A minibinder against a Metallibacterium dehydratase

The starting design was a 93-residue minibinder built from strands and loops, lying against the helices and neighbouring strands of a dehydratase from Metallibacterium. All structures and binding outcomes described here were predicted by computation, and none was measured.

Target sequence: MSAQVLRSTLCVAPTHACLAGHFPGRPLVPAVLLLDALAGLLETRGQRMLGLSEAKFLAPLLPGEHAALEIVAIDAAQWRFHIIRADTLIACGRVRVAPA

Starting design: ENVVVYRMSFVLVELEKGKTYTFKARIDVNSDEPVVADLVALNRKTLRKTKLGSKTLDPGKNKVTIKATAEESGDFTVGFDFDKEVDVKIEKN

Here is the predicted structure of the unmutated complex.
């Protein structure tokens, strides 16, 4: 059984549409955008992200900051993810998947 | 500097303009104060975010139901944003 690891990066431009209203005077990357990026990464390997089994969001991601996304298969139904900015953990958890 | 910790359930959905959908969630608010939870839809092509609804949640366990009529058709990532740090227990139940 070979381990599957997917990696990507994310950097949200300060003019990005997702930032509107989130939050006035303090633009922050919304959690749904982070989750959508993970879903997109899984789709490159034919997996549909069904939802979260467990997740923690531990630090904000600001526009212009670079985040590394890593998602690792635990088994056929679950993958573990980490989102990291430099040495800071932004988010981590587990997601449920099924073939797309 | 305030740090917002998100712990959320989310769903990938295809919405049809004009149809009404019901979104349900169980959210355990691990805070001493009420929080505002916004249900938001992120269009997966345009990455434009819209608010489907909002609820003020008291500390402790909450069952949230939001009905929303889709304003456009497409594929969306739907989840919650909170106005402050929230430790939520994420289990699909």
């Amino acid at each position: 059984m070979s381990a599957q690891v997917l990696r990507s990066t994310l950097c949200v431009a300060p003019t990005h549409a997702c930032l509107a209203g989130h939050f006035p005077g303090r633009p922050l990357v919304p959690a749904v955008l982070l989750l959508d990026a993970l879903a997109g990464l899984l789709e490159t390997r034919g997996q549909r992200m069904l939802g979260l089994s467990e997740a923690k969001f531990l630090a904000p991601l600001l526009p212009g900051e670079h985040a590394a996304l890593e998602i690792v298969a635990i088994d056929a139904a679950q993958w573990r993810f980490h989102i990291i900015r430099a040495d800071t953990l932004i988010a981590c958890g587990r997601v449920r998947v099924a073939p797309a | 500097e305030n740090v917002v910790v998100y712990r959320m359930s989310f769903v990938l959905v295809e919405l049809e303009k004009g149809k009404t959908y019901t979104f349900k969630a169980r959210i355990d608010v691990n805070s001493d104060e009420p929080v505002v939870a916004d249900l938001v839809a992120l269009n997966r092509k345009t990455l434009r975010k819209t608010k489907l609804g909002s609820k003020t949640l008291d500390p402790g366990k909450n069952k949230v139901t939001i009905k929303a009529t889709a304003e456009e058709s497409g594929d969306f990532t739907v989840g919650f944003d909170f106005d402050k740090e929230v430790d939520v227990k994420i289990e699909k139940n």

The binder's V40, L42 and T77 rested on the target helix bearing V32, L33 and D36, while its R44 formed salt bridges with D36 and E43. To one side, binder F10 and L12 met a hydrophobic patch around target M49. To the other, binder L47, K49 and D81 lay against target H16, C18, H22 and P30.

In trial 1, the binder carrying K92N was unchanged in predicted binding. The loop lysine had lain against target R96, close to a like charge, whereas asparagine made no lasting contact. Any repulsion relieved was apparently minor, and the starting design remained the running best.

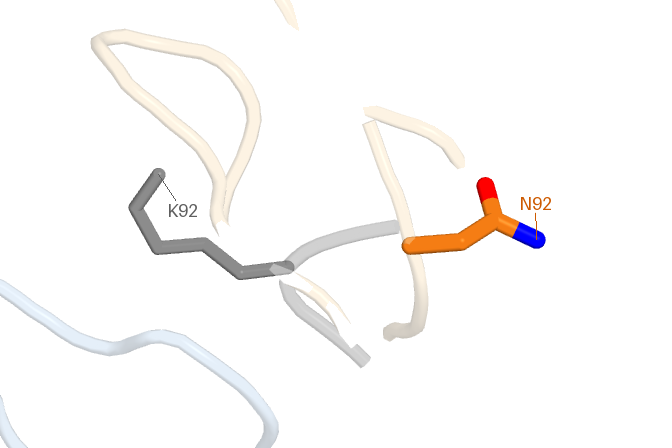
K92N, with the old binder laid onto the new pose, the old side chain gray and the new orange; target residues, otherwise blue, are too distant to be drawn. Only one of the repeated predictions is pictured each time, with dashes for its possible hydrogen bonds; the description keeps to bonds found in a majority of the models.

In trial 2, L47Y was a predicted gain for binding. Leucine, on strand 5, had touched only target H16. Tyrosine kept that contact, reached L33 and formed a main-chain hydrogen bond with C18, whose backbone also gained a bond from binder K49. The larger ring probably spanned the two target side chains and steadied the strand. The substitution was carried forward.

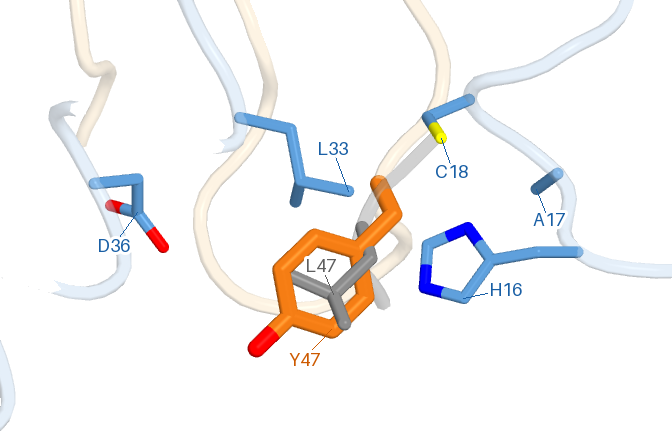
L47Y with target H16, C18 and L33.

Trial 3 modified the binder through K51L, and its computed affinity held steady. Although this position also lay on strand 5, neither lysine nor leucine engaged the target consistently, so the added hydrophobic surface had no evident partner. K51 was retained.

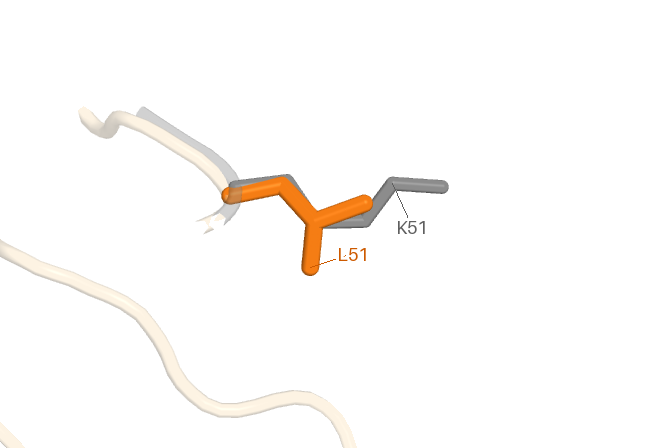
K51L, with no target residue near enough to be drawn.

Carrying Y47H+E85I in trial 4, the binder was predicted to bind less well than the running best. Histidine preserved the tyrosine's contacts and added a hydrogen bond to target H16. In a binder loop, isoleucine settled against target L28 and P60, where glutamate had only grazed P60. Elsewhere some contacts formed, but binder F10 left target M49 and binder K49 lost its bond to A20. The contacts did not clearly explain the decline, and neither substitution was kept.

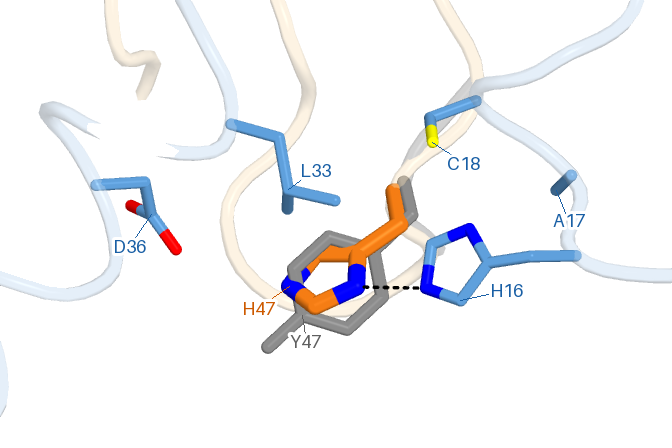
Y47H with target H16, C18 and L33.

In trial 5, F10A+V11G was a gain for modelled binding. The loop phenylalanine had leaned on target L35 and M49; alanine instead touched L52 and made a main-chain hydrogen bond with G51. Binder position 11, on strand 2, only brushed the target before and after. Binder I90 also gained packing against L52 and a backbone bond with S53. Removing bulk may have let the backbones approach, though neither substitution could be credited alone. Both joined L47Y in the running best.

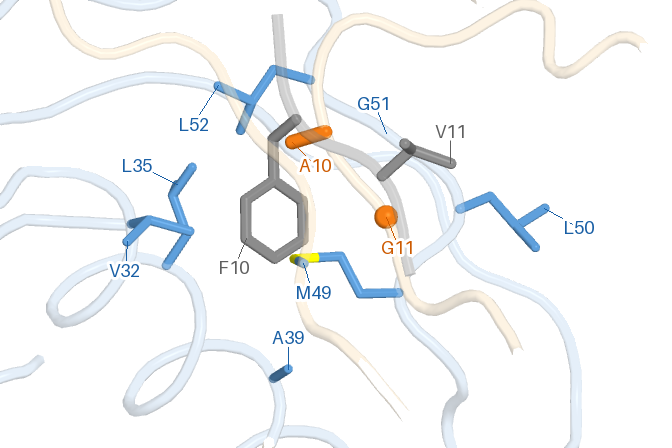
F10A+V11G with target L35, M49, L50, G51 and L52.

Trial 6 introduced L42V, and predicted affinity fell sharply. Leucine, on strand 4, had covered target V32, L33 and D36. Valine kept V32 and touched C18 but let go of the other two, and binder Y47 lost its backbone bond to C18. The shorter, beta-branched side chain seemed unable to reach across the helix face, so L42 stayed.

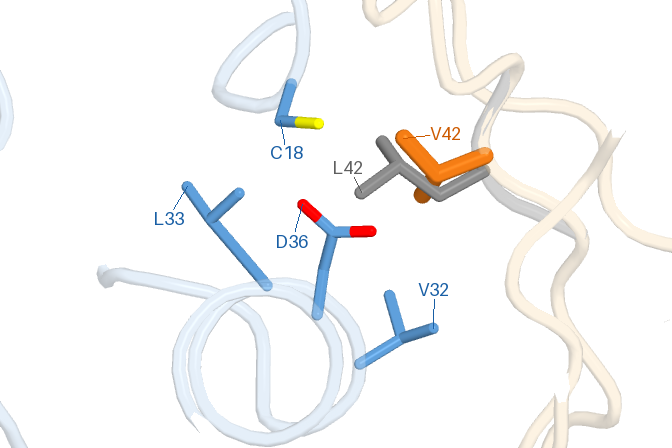
L42V with target C18, V32, L33 and D36.

With F82M in trial 7, the binder was impaired in predicted binding. Phenylalanine, on strand 7, had rested against target F57, whereas methionine merely skimmed F23. Binder V86 also lost its packing against F57. A flexible chain was probably a poor replacement for contact between aromatic rings, and the substitution was dropped.

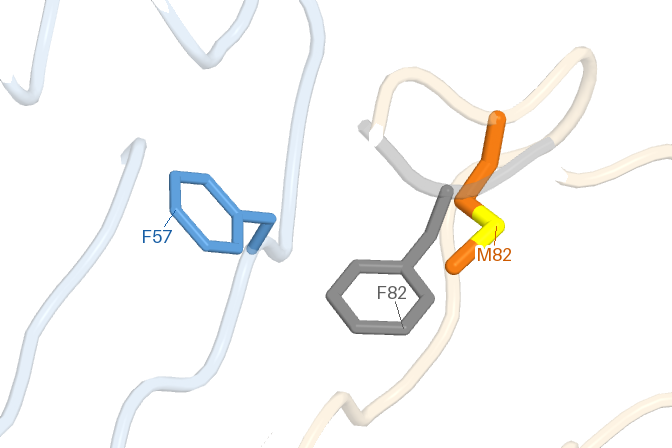
F82M with target F57.

In trial 8, G11V+D81E was a computed loss for binding. The restored valine touched target M49 and G51 and bonded to the L50 backbone, but binder A10 lost its bond to G51. On strand 7, glutamate kept the aspartate's hydrogen bond to target H22 while giving up A31, and binder K49 came away from C18. Either larger side chain might have disturbed the fit, and neither was kept.

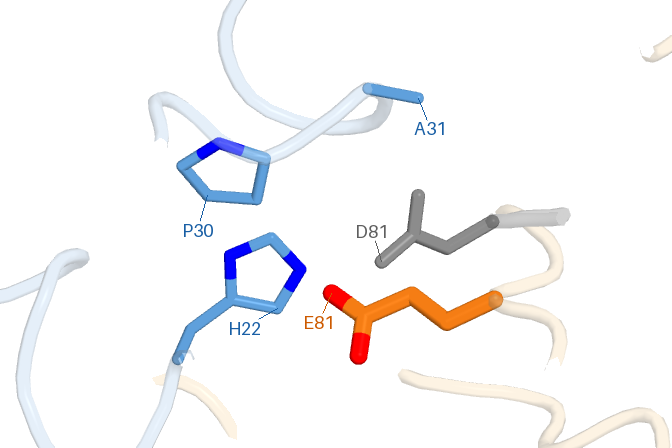
D81E with target H22, P30 and A31.

Trial 9 altered the binder through R44E+Y47R, and its expected affinity dropped steeply. Glutamate replaced the loop arginine's salt bridges to target D36 and E43 with a negative charge beside D36. The new R47 formed its own bridge to D36, but the tyrosine's contacts with H16, L33 and C18 were gone. That bridge apparently could not offset the repulsion and lost packing, and the running best stood.

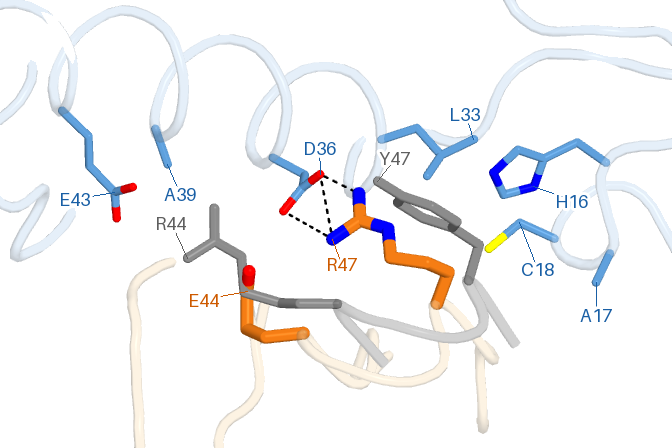
R44E+Y47R with target H16, C18, L33, D36 and E43.

Carrying Y47H alone in trial 10, the binder was greatly impaired in modelled binding. Histidine touched and hydrogen-bonded to target H16, but this time lost both L33 and the backbone bond to C18. Farther away, binder V86 parted from F57. Both designs containing H47 had gained the H16 bond and still fallen behind, suggesting that it was worth less than the fit of the larger ring. Y47 was retained.

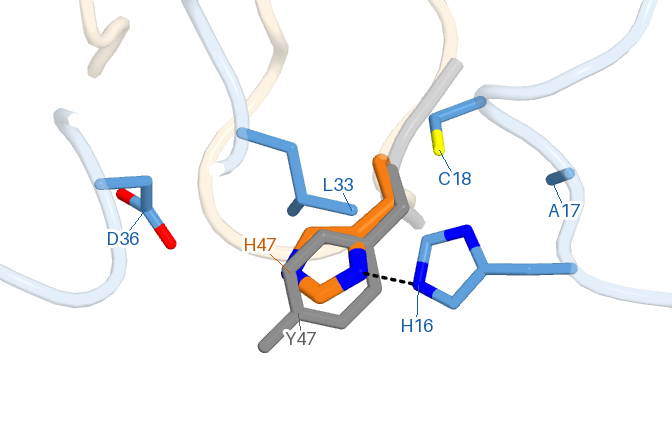
Y47H with target H16, A17, C18 and L33.

In trial 11, K49F+V86S was a predicted loss for binding. Phenylalanine, on strand 5, stayed against target C18 and H22 but lacked the lysine's contact with P30 and its hydrogen bonds to the C18 and A20 backbone. On strand 8, serine lost the valine's packing and backbone bond with target F57, and binder V88 separated from A55. With two regions loosened, the cost could not be assigned to one, and the pair was discarded.

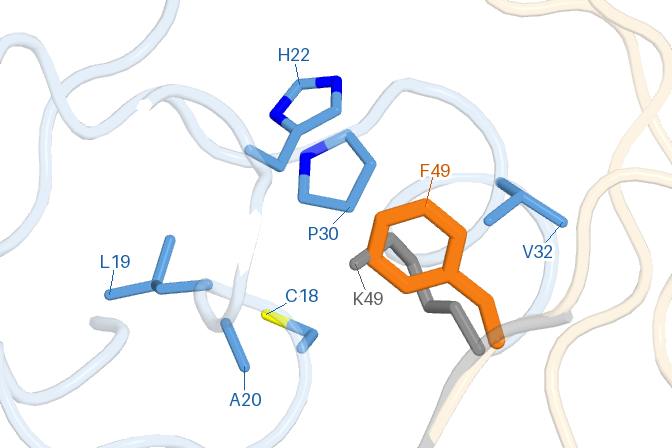
K49F with target C18, A20, H22 and P30.

Trial 12 introduced F82L, and computed affinity fell. Like methionine, leucine lost target F57 and only brushed F23. The binder also shifted on the target, making new contacts through V5, Y6 and G11 while its S9 and A10 lost their hold on target L52 and G51. This second non-aromatic replacement suggested that hydrophobicity alone was insufficient, and F82 stayed.

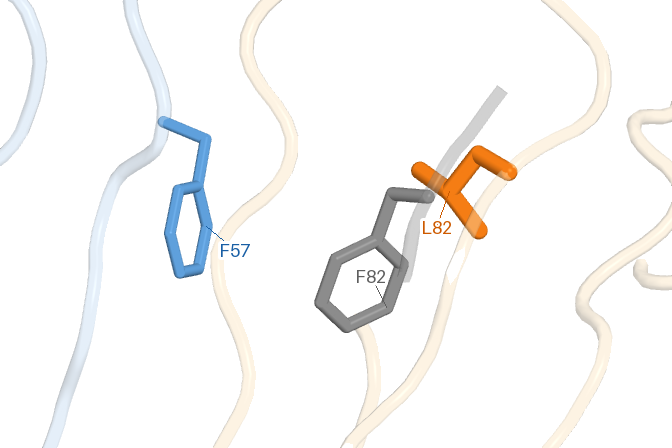
F82L with target F57.

With I90F in trial 13, the binder was improved in predicted binding. Phenylalanine, on strand 8, kept the isoleucine's packing against target L52 and S53 and its backbone bond to S53. Binder S9 gained contact with L52, while A10 lost its bond to G51. The ring may have covered the same surface more fully, although the contacts alone did not account for the gain. This design became the running best.

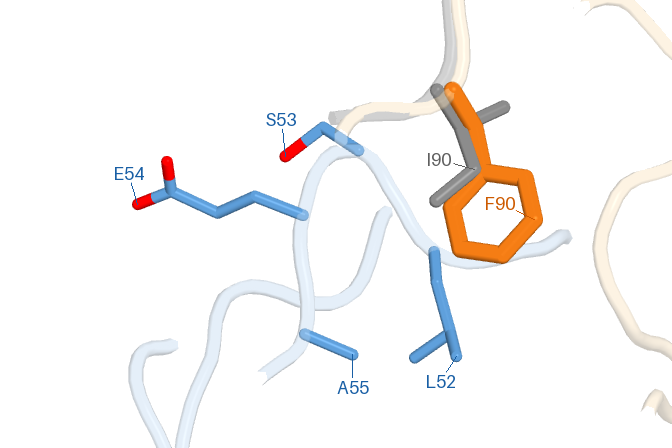
I90F with target L52, S53, E54 and A55.

In trial 14, V86S was computed to be binding-neutral. Serine gave up the valine's packing against target F57 but preserved the main-chain hydrogen bond, so the side chain appeared dispensable. This pointed toward K49F as the costly part of trial 11, although that design had lacked F90. V86 was retained.

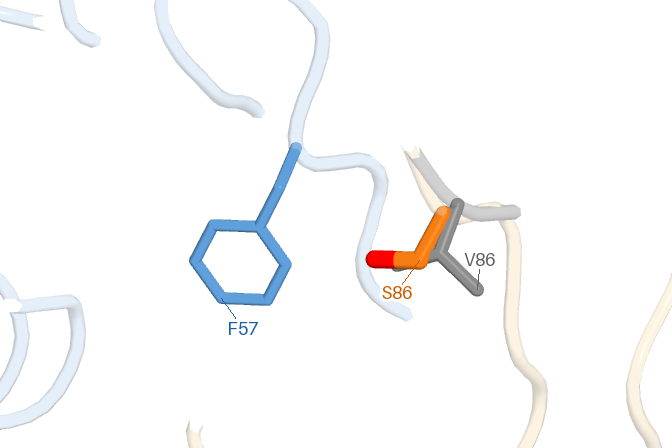
V86S with target F57.

Trial 15 modified the binder through R44N, and its predicted affinity declined. Short, neutral asparagine scarcely reached target D36, and the salt bridges to D36 and E43 disappeared. Binder A10 recovered its bond to G51, but this evidently did not make up for the lost charge pairing. R44 stayed.

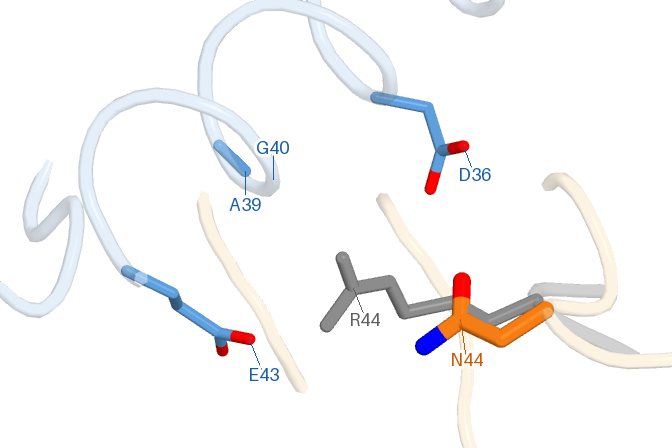
R44N with target D36, A39, G40 and E43.

Carrying K49W+V88Y in trial 16, the binder was weaker in modelled binding than the running best. Tryptophan maintained hydrogen bonds to the target backbone at C18 and A20 but traded P30 for G21. Tyrosine, on strand 8, kept the valine's contacts with target A55 and reached F57, while binder F82 and V86 lost their packing there. The tyrosine may have crowded its neighbours, or the lysine may have been missed. Neither substitution was kept.

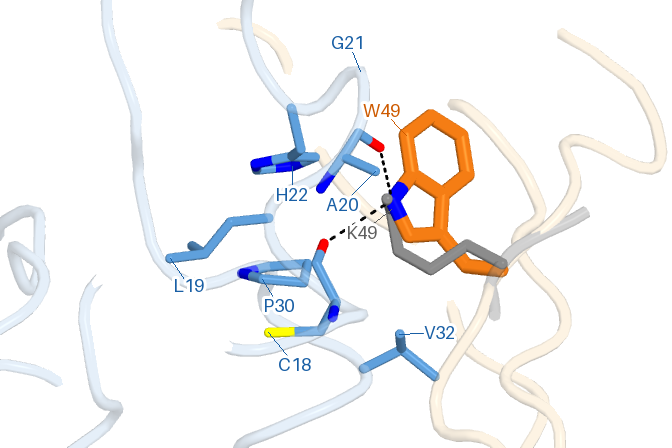
K49W with target C18, A20, G21, H22 and P30.

In trial 17, R44H was a loss for predicted binding. Histidine made a hydrogen bond to target D36 but reproduced neither of the arginine's salt bridges. Being shorter and mostly uncharged, it probably served this acidic site poorly for the same reasons as asparagine, and it was not adopted.

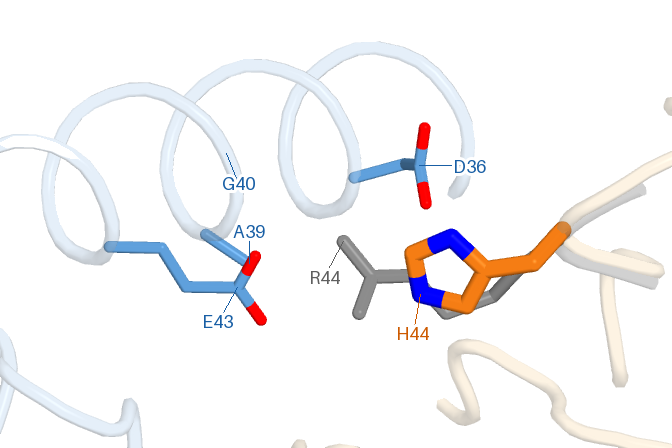
R44H with target D36, A39, G40 and E43.

Trial 18 introduced D81G, and expected affinity held steady. Glycine lost the aspartate's hydrogen bond to target H22 and nearly all contact with A31. Those interactions seemed to contribute little on balance, as can happen when a polar group bonds about as well to water. The running best was unchanged.

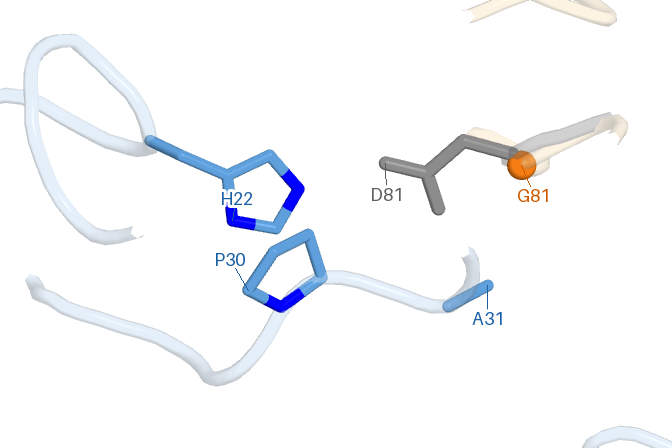
D81G with target H22, P30 and A31.

The best design overall came from trial 13 and carried F10A+V11G+L47Y+I90F. It was predicted to bind far better than the starting design, and its interface was modelled with confidence.

Final design: ENVVVYRMSAGLVELEKGKTYTFKARIDVNSDEPVVADLVALNRKTYRKTKLGSKTLDPGKNKVTIKATAEESGDFTVGFDFDKEVDVKFEKN

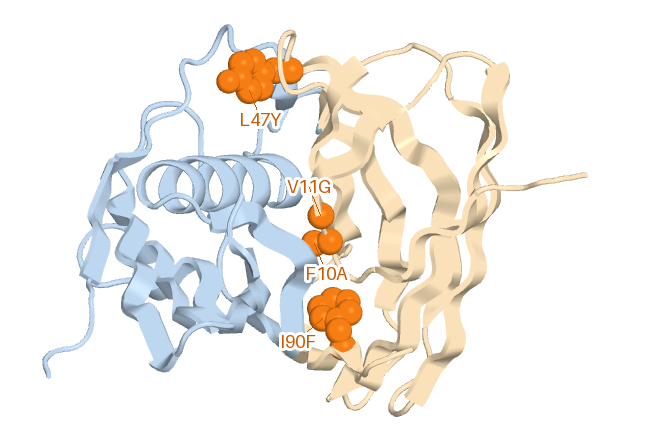
The final complex, with the target pale blue, the binder pale orange and the side chains that differ from the start as orange spheres.

The predictions favored a binder that held both the target's helical face and its exposed strand. On the helical face, they called for leucine at binder position 42 across target V32, L33 and D36, a long, positive arginine at 44 to pair with D36 and E43, and tyrosine at 47 to span H16 and L33. Lysine at binder position 49, bonded to the target backbone at C18 and A20, also appeared worth keeping, though it was never changed alone.

Along the target strand from L52 to F57, the favored design paired backbones through binder positions 86, 88 and 90, with phenylalanine at 82 against F57 and another at 90 over L52 and S53. Small residues at binder positions 10 and 11 were favored as a pair, while positions 51, 81, 86 and 92 tolerated the single substitutions tried. The changes to avoid, by these predictions, were shortening the binder's L42, removing or reversing the charge of R44, exchanging Y47 for histidine, and replacing the ring of F82 with an aliphatic chain.